# Fitting an antibody to a DUF1488 protein

The starting design is an antibody Fv that sits across helices and an adjoining loop of a DUF1488 domain-containing protein from Noviherbaspirillum. Every structure and every gain, loss or tie described here is computed rather than measured.

Target sequence: MNQPVSTPRLSPEGVAFTVVVDYARHDCLITTQALCKLRAFDSNDPDADIMGIFKAFEANIHGIARRLAAAGVAGSPLVLRPETFTSPRTQ

Starting design: VH: EVKLEESGGGLVQPGGSMKLSCVASGFKLSAVEVNWVRQSPEKGLDWVAEISDKDDKVVTHYAESVKGRFTISRDDSKNSVYLQMNNLRPEDTGIYYCTPNGPFHNYWGQGTLVTVSA VL: DVVMTQTPLSLPVSLGDQASISCRSSQSLLHSKGDTWLHWFLQKPGQSPKLLIYKVSIRGSGVPERFSGSGSGTDFTLKISRVEAEDLGVYFCSQDLYESLTFGGGTKLEIK

Computed backbone of the complex, before any changes:
Amino acid sequence: MNQPVSTPRLSPEGVAFTVVVDYARHDCLITTQALCKLRAFDSNDPDADIMGIFKAFEANIHGIARRLAAAGVAGSPLVLRPETFTSPRTQ
Amino acid sequence: EVKLEESGGGLVQPGGSMKLSCVASGFKLSAVEVNWVRQSPEKGLDWVAEISDKDDKVVTHYAESVKGRFTISRDDSKNSVYLQMNNLRPEDTGIYYCTPNGPFHNYWGQGTLVTVSA
Amino acid sequence: DVVMTQTPLSLPVSLGDQASISCRSSQSLLHSKGDTWLHWFLQKPGQSPKLLIYKVSIRGSGVPERFSGSGSGTDFTLKISRVEAEDLGVYFCSQDLYESLTFGGGTKLEIK
């Protein structure tokens, strides 16, 4: 049973959300920069689109967050950054 | 709505040159890393080159087999990426794909065939 | 370069069967930040490859739930719970953790 603990919340840093792994809740944050990388949006498209980007990729973002949490990645919140979605070979 | 179109392939003799183009619509190539990948029966899928999405500095990487012979470049005003291929060899034969490197949107064009044969 | 080895090379199935494809890498695909950079592609006859699975288990856009990926480190598996005709083609694994992108040799899924 994989359900969000709380409704996703817009914040100055991005979108806060939760995932559940092995009956443990994990507080997560995906940064605005990471969301923009997912969508490659023009900076002219304002704040309403940040939550829209999150919703469009919500299942995928949750899947990545759950894999990182299961792998024991430290942090509270667990932060998804642009580097999460960019191959290290090119960074 | 996202479209990629590779072009410029054809028949060329060993030692010859050829320039491939990749044009995108539906998104900006400048916002993503772009790869050229080629496919042949002998080698399967074989990475060729990459160009970065960096706004202030273009970074390129090449497979060892093409270093010094191939040059990847971009023209953001035309939403295009190019592959200049020099000193072509028979082992460079294949279908060349332009593939923007996106996490959930790894798009490949339809490819352009390059045949290097005497 | 990281060598990606797929088995089997050819996988004949009947429609409705479960199919399982293996991919093994010569080096761990686990990054120190906890990410695993293994992906799956499907190339249908006459088409270019399309992303199927991102980072081991995350289905690409529009990919049916009958596709699932699993694995860790150097050993990965793609499963199709009930094969349909539209699933036929060549499946490739790939890694993009190390300097060069490398691909498996492909697994052809075909009807008996």

Numbering runs sequentially along each chain. Antibody residues are marked VH or VL, and unmarked residues are the target's.

In CDR-H3, VH Pro103 and VH Phe104 rest on a largely hydrophobic helical surface that includes Leu38, Phe57, Ile64 and Phe85. CDR-L2 meets the helix bearing Asn60 and Arg67. VL Trp37 lies along Thr84 to Pro88, while CDR-L3 hydrogen-bonds to the loop residues Ser87 and Arg89. VH Glu50 forms a salt bridge with Arg89. This design serves as the current lead until a candidate outperforms it.

## 1. What does VL Trp37Leu do in the framework?

The edit is predicted to be harmless but no improvement, so it is set aside. Leucine keeps none of tryptophan's steady contacts along Thr84 to Pro88. The antibody shifts, and VH Lys28 and VH Ala31 find Ala40, Phe41 and Ser43, which may compensate.

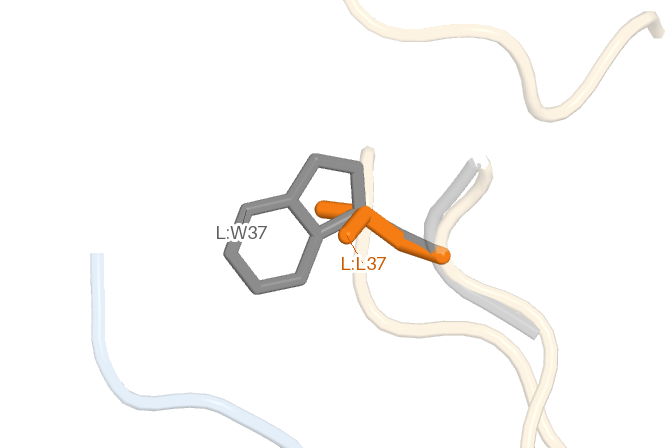
VL Trp37Leu, with the old binder laid onto the new pose and no target residue near enough to draw; close-ups show old side chains gray, new ones orange and target residues blue. The close-ups each come from a single predicted structure, whose polar contacts are dashed; some don't hold up in repeat predictions, and the text doesn't count them.

## 2. How does VL Lys33Asn fare in CDR-L1?

Predicted affinity decreases, and lysine stays. It only grazes Leu68, Val73 and Glu83, but the shorter asparagine makes no lasting contact at all. Losing a positive charge near Glu83 may matter, as may the loss of packing on Phe57, Thr84 and Thr90 elsewhere.

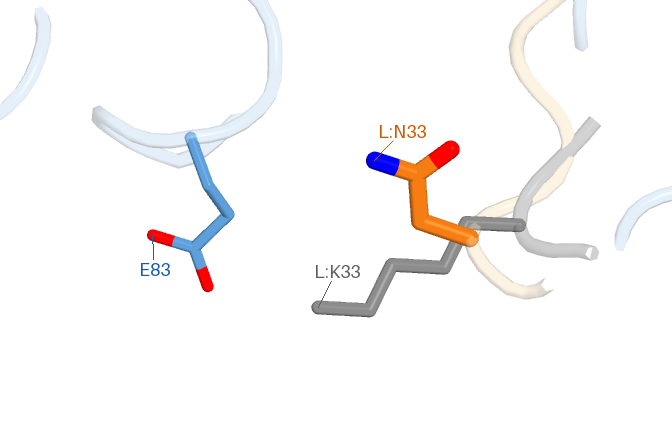
VL Lys33Asn beside Glu83.

## 3. What follows from VH Asp53Phe in CDR-H2?

The candidate is predicted to bind worse and is dropped. Neither side chain holds a steady target contact, so direct interactions do not explain the result. Farther away, VH His105 leaves Phe57, and VL Trp37 leaves Thr84 and Phe85.

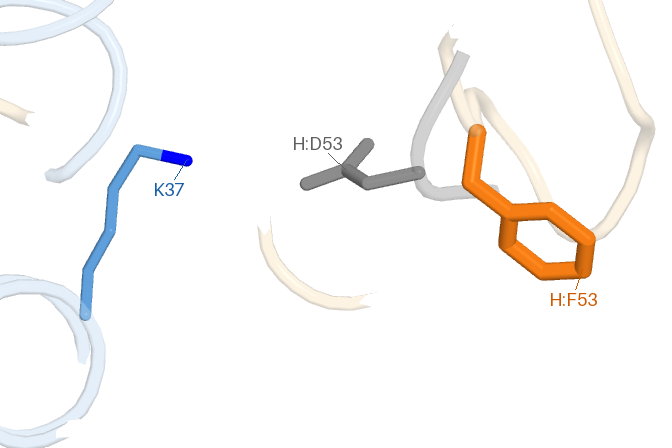
VH Asp53Phe with Lys37.

## 4. What happens with VL His31Phe in CDR-L1?

Predicted affinity increases, and this candidate becomes the current lead. Both rings rest on Pro88, but the less polar phenylalanine is plausibly a better partner for proline's hydrocarbon ring. VL Asp96 also gains a salt bridge with Arg89, and VH Glu33 reaches Thr90.

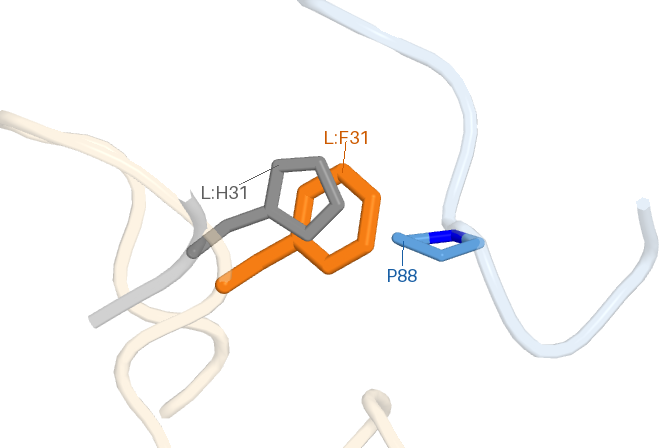
VL His31Phe beside Pro88.

## 5. How does VL Tyr54Pro affect CDR-L2?

The computed effect is neutral, so tyrosine is retained. Proline gives up tyrosine's packing on Ile64, and the VL Asp96 salt bridge disappears. Hydrogen bonds gained from VH Tyr107 to the Phe41 backbone and from the VL Tyr98 backbone to Arg89 may offset these losses.

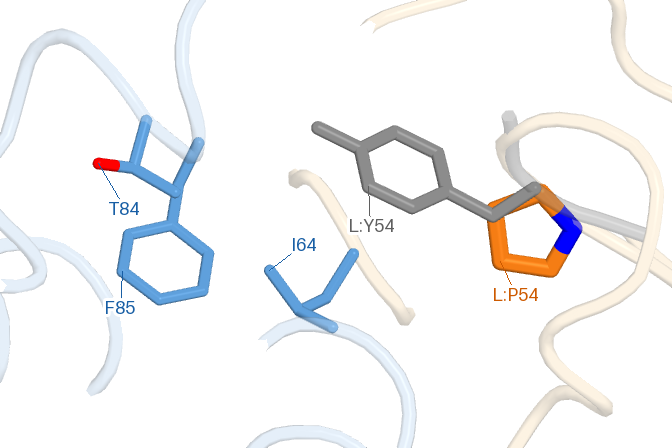
VL Tyr54Pro with Ile64, Thr84 and Phe85.

## 6. What comes of VH Gly102Leu + VL Trp37Tyr?

Predicted affinity is about the same, and neither edit is kept. In CDR-H3, leucine reaches Ala40, where glycine merely brushed Phe41. The smaller tyrosine still covers Ser87 and Pro88 but not Phe85 or Thr86. CDR-H1 gains contacts with Ala40 while VH Val32 and VH Tyr107 leave Phe41, suggesting an even trade.

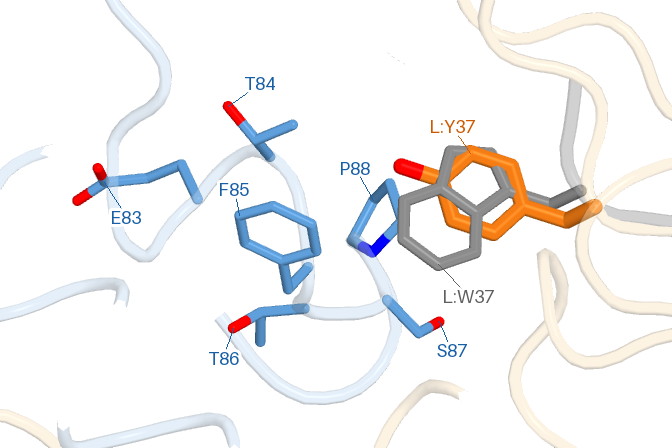
VL Trp37Tyr along Glu83 to Pro88.

## 7. What is the effect of VH Ser52Arg in CDR-H2?

The edit is predicted to be helpful and joins the current lead. Serine has no steady contact, and arginine only skims the like-charged Arg89, so the benefit is probably indirect. The backbones of VL Tyr98 and VL Glu99 gain hydrogen bonds to Arg89, while the VL Asp96 salt bridge is lost.

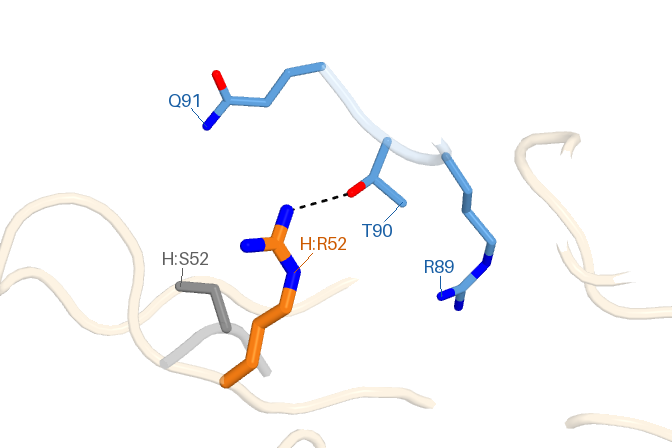
VH Ser52Arg near Arg89, Thr90 and Gln91.

## 8. How does VH Phe27Tyr + VH Glu33Tyr fare in CDR-H1?

The pair is computed to be neutral and is not carried forward. VH Tyr27 preserves the ring's contact with Phe41 and adds Ala40. VH Tyr33 exchanges glutamate's salt bridge with Arg89 for packing on Thr86. A new salt bridge between VH Asp53 and Lys37 may help balance the exchange.

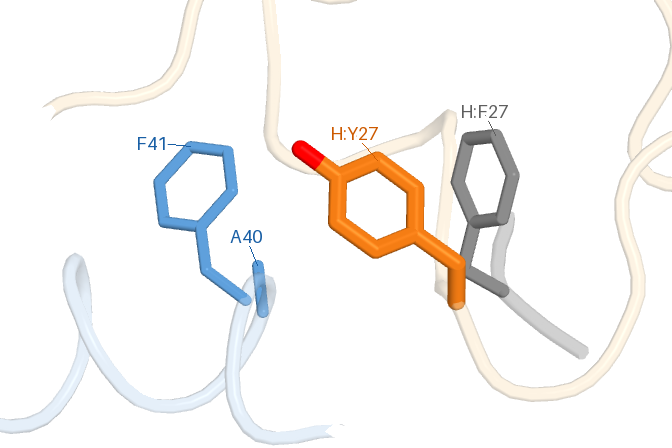
VH Phe27Tyr beside Ala40 and Phe41.

## 9. What does VL Trp37Leu + VL Asp96Trp do?

Predicted affinity decreases sharply, and both edits are discarded. Leucine retains only Pro88 from the stretch that tryptophan covered. In CDR-L3, VL Trp96 loses aspartate's backbone hydrogen bond to Ser87 and hardly engages the loop. The pose shifts, breaking CDR-L2 hydrogen bonds to Thr84 and Arg67. Since VL Trp37Leu alone was tolerated in the starting design, bulk at VL position 96 is a suspect, though it is not tested alone.

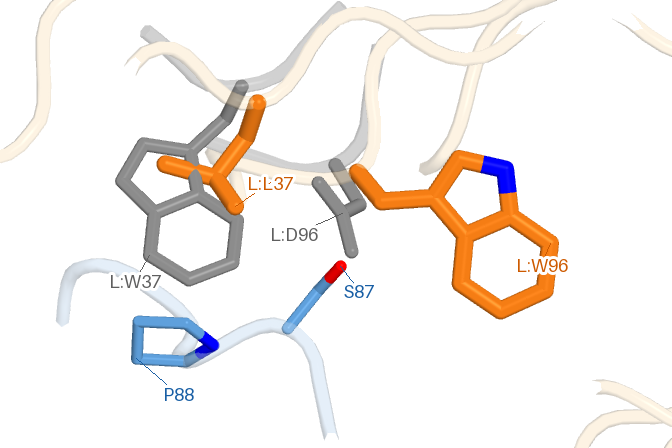
VL Trp37Leu + VL Asp96Trp near Ser87 and Pro88, with the old binder laid onto the new pose.

## 10. What results from VH Gly102Ser + VL Trp37Tyr?

This candidate is predicted to bind far worse and is rejected. Serine settles against Phe41, which glycine only brushed. Tyrosine keeps Ser87 and Pro88 and hydrogen-bonds to the Thr86 backbone, but leaves Phe85. These contacts do not account for so large a drop. The same tyrosine was tolerated alongside VH Leu102 in an earlier lead, so neither edit can be blamed alone.

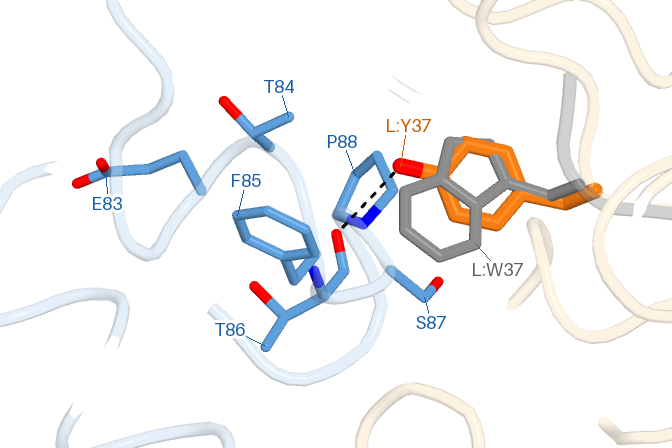
VL Trp37Tyr alongside Glu83 to Pro88.

## 11. Where does VH Arg52Asn take the design?

The edit is computed to be unfavorable, so arginine remains. Asparagine swaps a faint contact with Arg89 for an equally faint one with Thr90. The VL Asp96 salt bridge returns, but VL Tyr98 loses its backbone bond to Arg89 and VL Trp37 leaves Phe85. Arginine outperforms both small polar residues tried here, perhaps by influencing how the target loop settles.

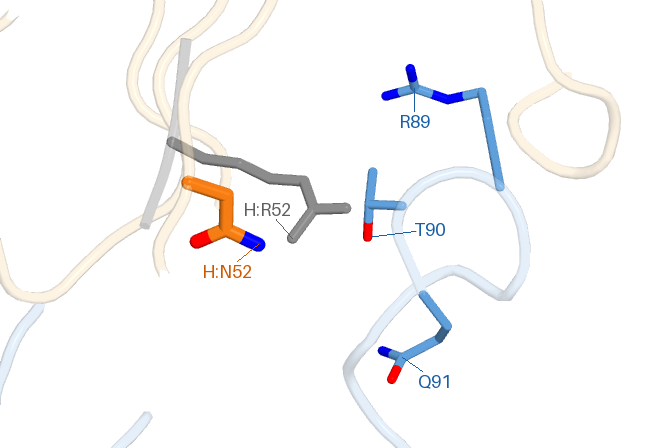
VH Arg52Asn near Arg89, Thr90 and Gln91.

## 12. What happens with VL Leu97Asn in CDR-L3?

The edit is expected to reduce affinity greatly and is not adopted. Leucine lies against Pro88, whereas asparagine only grazes Pro88 and Arg89. A polar amide probably makes a poor substitute for that hydrophobic contact. The hydrogen bond from VL Lys55 to the Thr84 backbone also disappears.

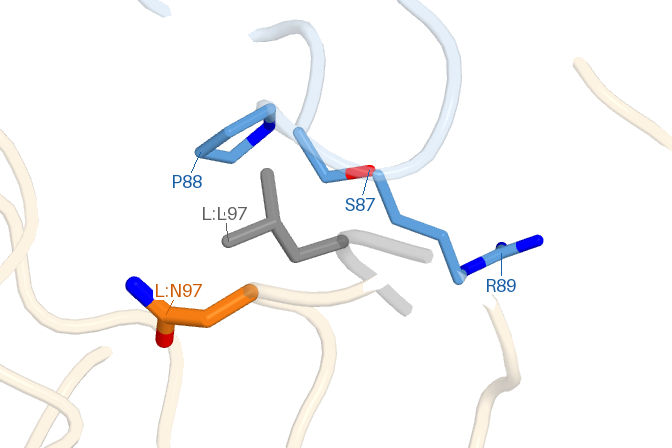
VL Leu97Asn with Ser87, Pro88 and Arg89.

## 13. How does VH His105Gln + VL Asp96Thr fare?

The pair is expected to enhance affinity, and both edits enter the current lead. In CDR-H3, glutamine maintains histidine's packing on Phe41 and Phe57. Threonine hydrogen-bonds to Ser87 and adds a backbone-to-backbone bond with Arg89. The VL Leu97 backbone also bonds to Thr90, and VH Val2 reaches Phe41. Closer pairing of CDR-L3 with the target loop is a plausible cause, but the edits' contributions cannot be separated.

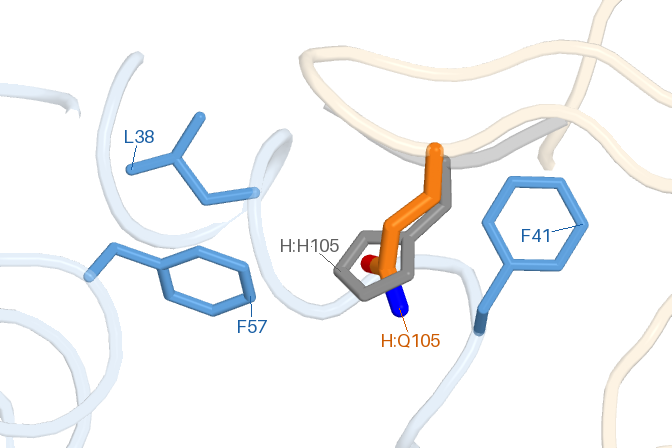
VH His105Gln with Leu38, Phe41 and Phe57.

## 14. What does VH Gly26Asn + VL Thr96Ser do?

Predicted affinity is essentially unchanged, and the current lead stands. In CDR-H1, glycine lightly touches Phe41, Ser43 and Asn44, while asparagine brushes only Phe41. Serine reproduces threonine's hydrogen bonds to Ser87 and Arg89, suggesting that their shared hydroxyl and small size matter more than threonine's methyl group.

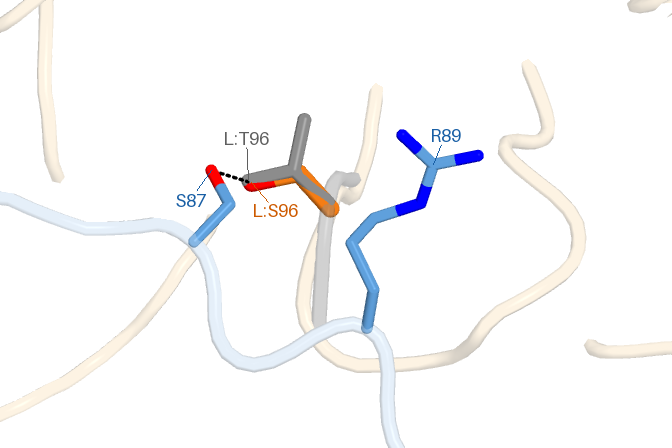
VL Thr96Ser beside Ser87 and Arg89.

## 15. What is the effect of VL Tyr98Phe in CDR-L3?

The edit is predicted to be harmless, with no gain to carry forward. Both residues hydrogen-bond to Arg89 through their backbone, which would explain why tyrosine's hydroxyl is dispensable.

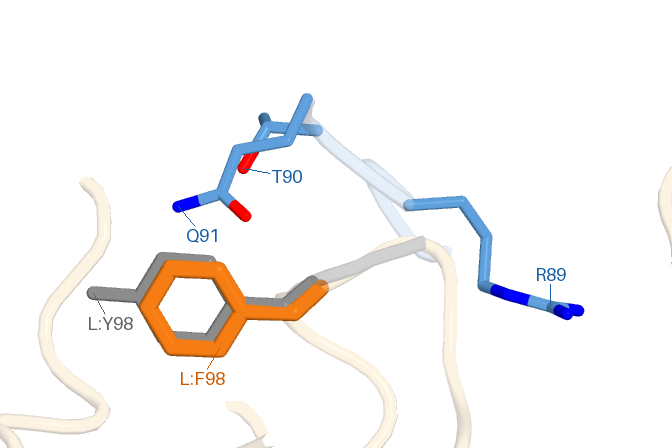
VL Tyr98Phe with Arg89, Thr90 and Gln91.

## 16. What follows from VL Leu97Asp?

The edit is predicted to be harmful, so leucine stays. Aspartate loses leucine's packing on Pro88 and its backbone bonds to Arg89 and Thr90, and forms no salt bridge despite the nearby arginine. Hydrogen bonds to Asn60, Arg67 and Ser87 vanish elsewhere. As with asparagine, the likely problem is a polar group where Pro88 needs a hydrophobic partner.

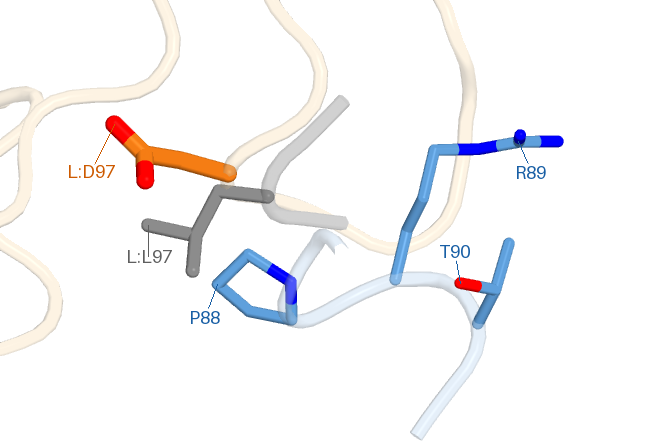
VL Leu97Asp beside Pro88, Arg89 and Thr90.

## 17. How does VH Gly26Ile fare in CDR-H1?

Predicted affinity decreases, and glycine is kept. Isoleucine replaces glycine's light contacts with packing on Ser43, but VH Val2 leaves Phe41 and VH Gln105 leaves Phe57. Asparagine was tolerated here in a paired edit, so the trouble may be isoleucine's branched bulk rather than the loss of glycine itself.

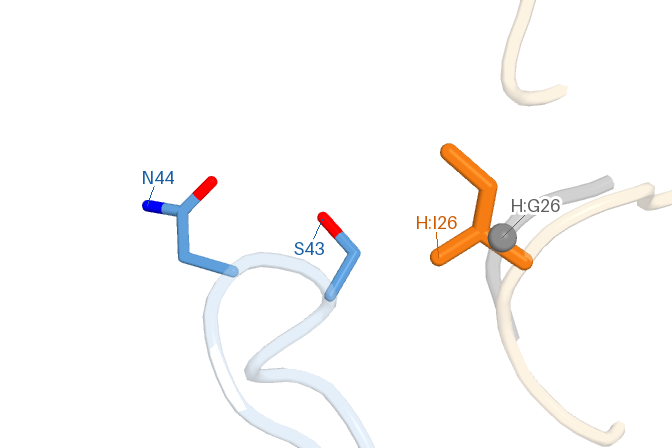
VH Gly26Ile near Ser43 and Asn44.

## The resulting design

The best design is candidate 13, carrying VH Ser52Arg + VH His105Gln + VL His31Phe + VL Asp96Thr. It is predicted to bind far better than the starting design, and its interface is modelled with confidence.

Final sequence: VH: EVKLEESGGGLVQPGGSMKLSCVASGFKLSAVEVNWVRQSPEKGLDWVAEIRDKDDKVVTHYAESVKGRFTISRDDSKNSVYLQMNNLRPEDTGIYYCTPNGPFQNYWGQGTLVTVSA VL: DVVMTQTPLSLPVSLGDQASISCRSSQSLLFSKGDTWLHWFLQKPGQSPKLLIYKVSIRGSGVPERFSGSGSGTDFTLKISRVEAEDLGVYFCSQTLYESLTFGGGTKLEIK

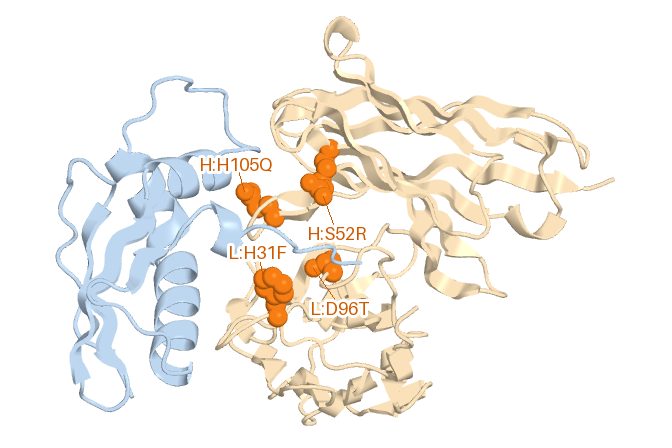
The final complex, with the target pale blue, the binder pale orange and side chains that differ from the start as orange spheres.

## What this target wants

The predictions favor hydrophobic partners for Pro88, particularly phenylalanine at VL position 31 and leucine at VL position 97. Beside them, a small hydroxyl-bearing residue at VL position 96 suits Ser87, while the CDR-L3 backbone pairs with Arg89 and Thr90. VH Glu33 and VH Glu50 supply negative charge for Arg89. Arginine is preferred at VH position 52, despite little direct contact.

On the helices, the modelled interface relies on the nonpolar VH Pro103, VH Phe104 and VL Ile58, with CDR-L2 hydrogen bonds to Arg67 and Thr84, although none of these contributors is edited. VH Phe27, VH Gln105 and VH Tyr107 help surround Phe41. VL Trp37 covers a broad surface, but its replacement is tolerated in some settings and never comes with a gain.

The predictions argue against asparagine or aspartate at VL position 97, asparagine at VL position 33 or VH position 52, phenylalanine at VH position 53 and isoleucine at VH position 26. They also strongly disfavor shrinking VL Trp37 in the combinations VL Trp37Leu + VL Asp96Trp and VH Gly102Ser + VL Trp37Tyr.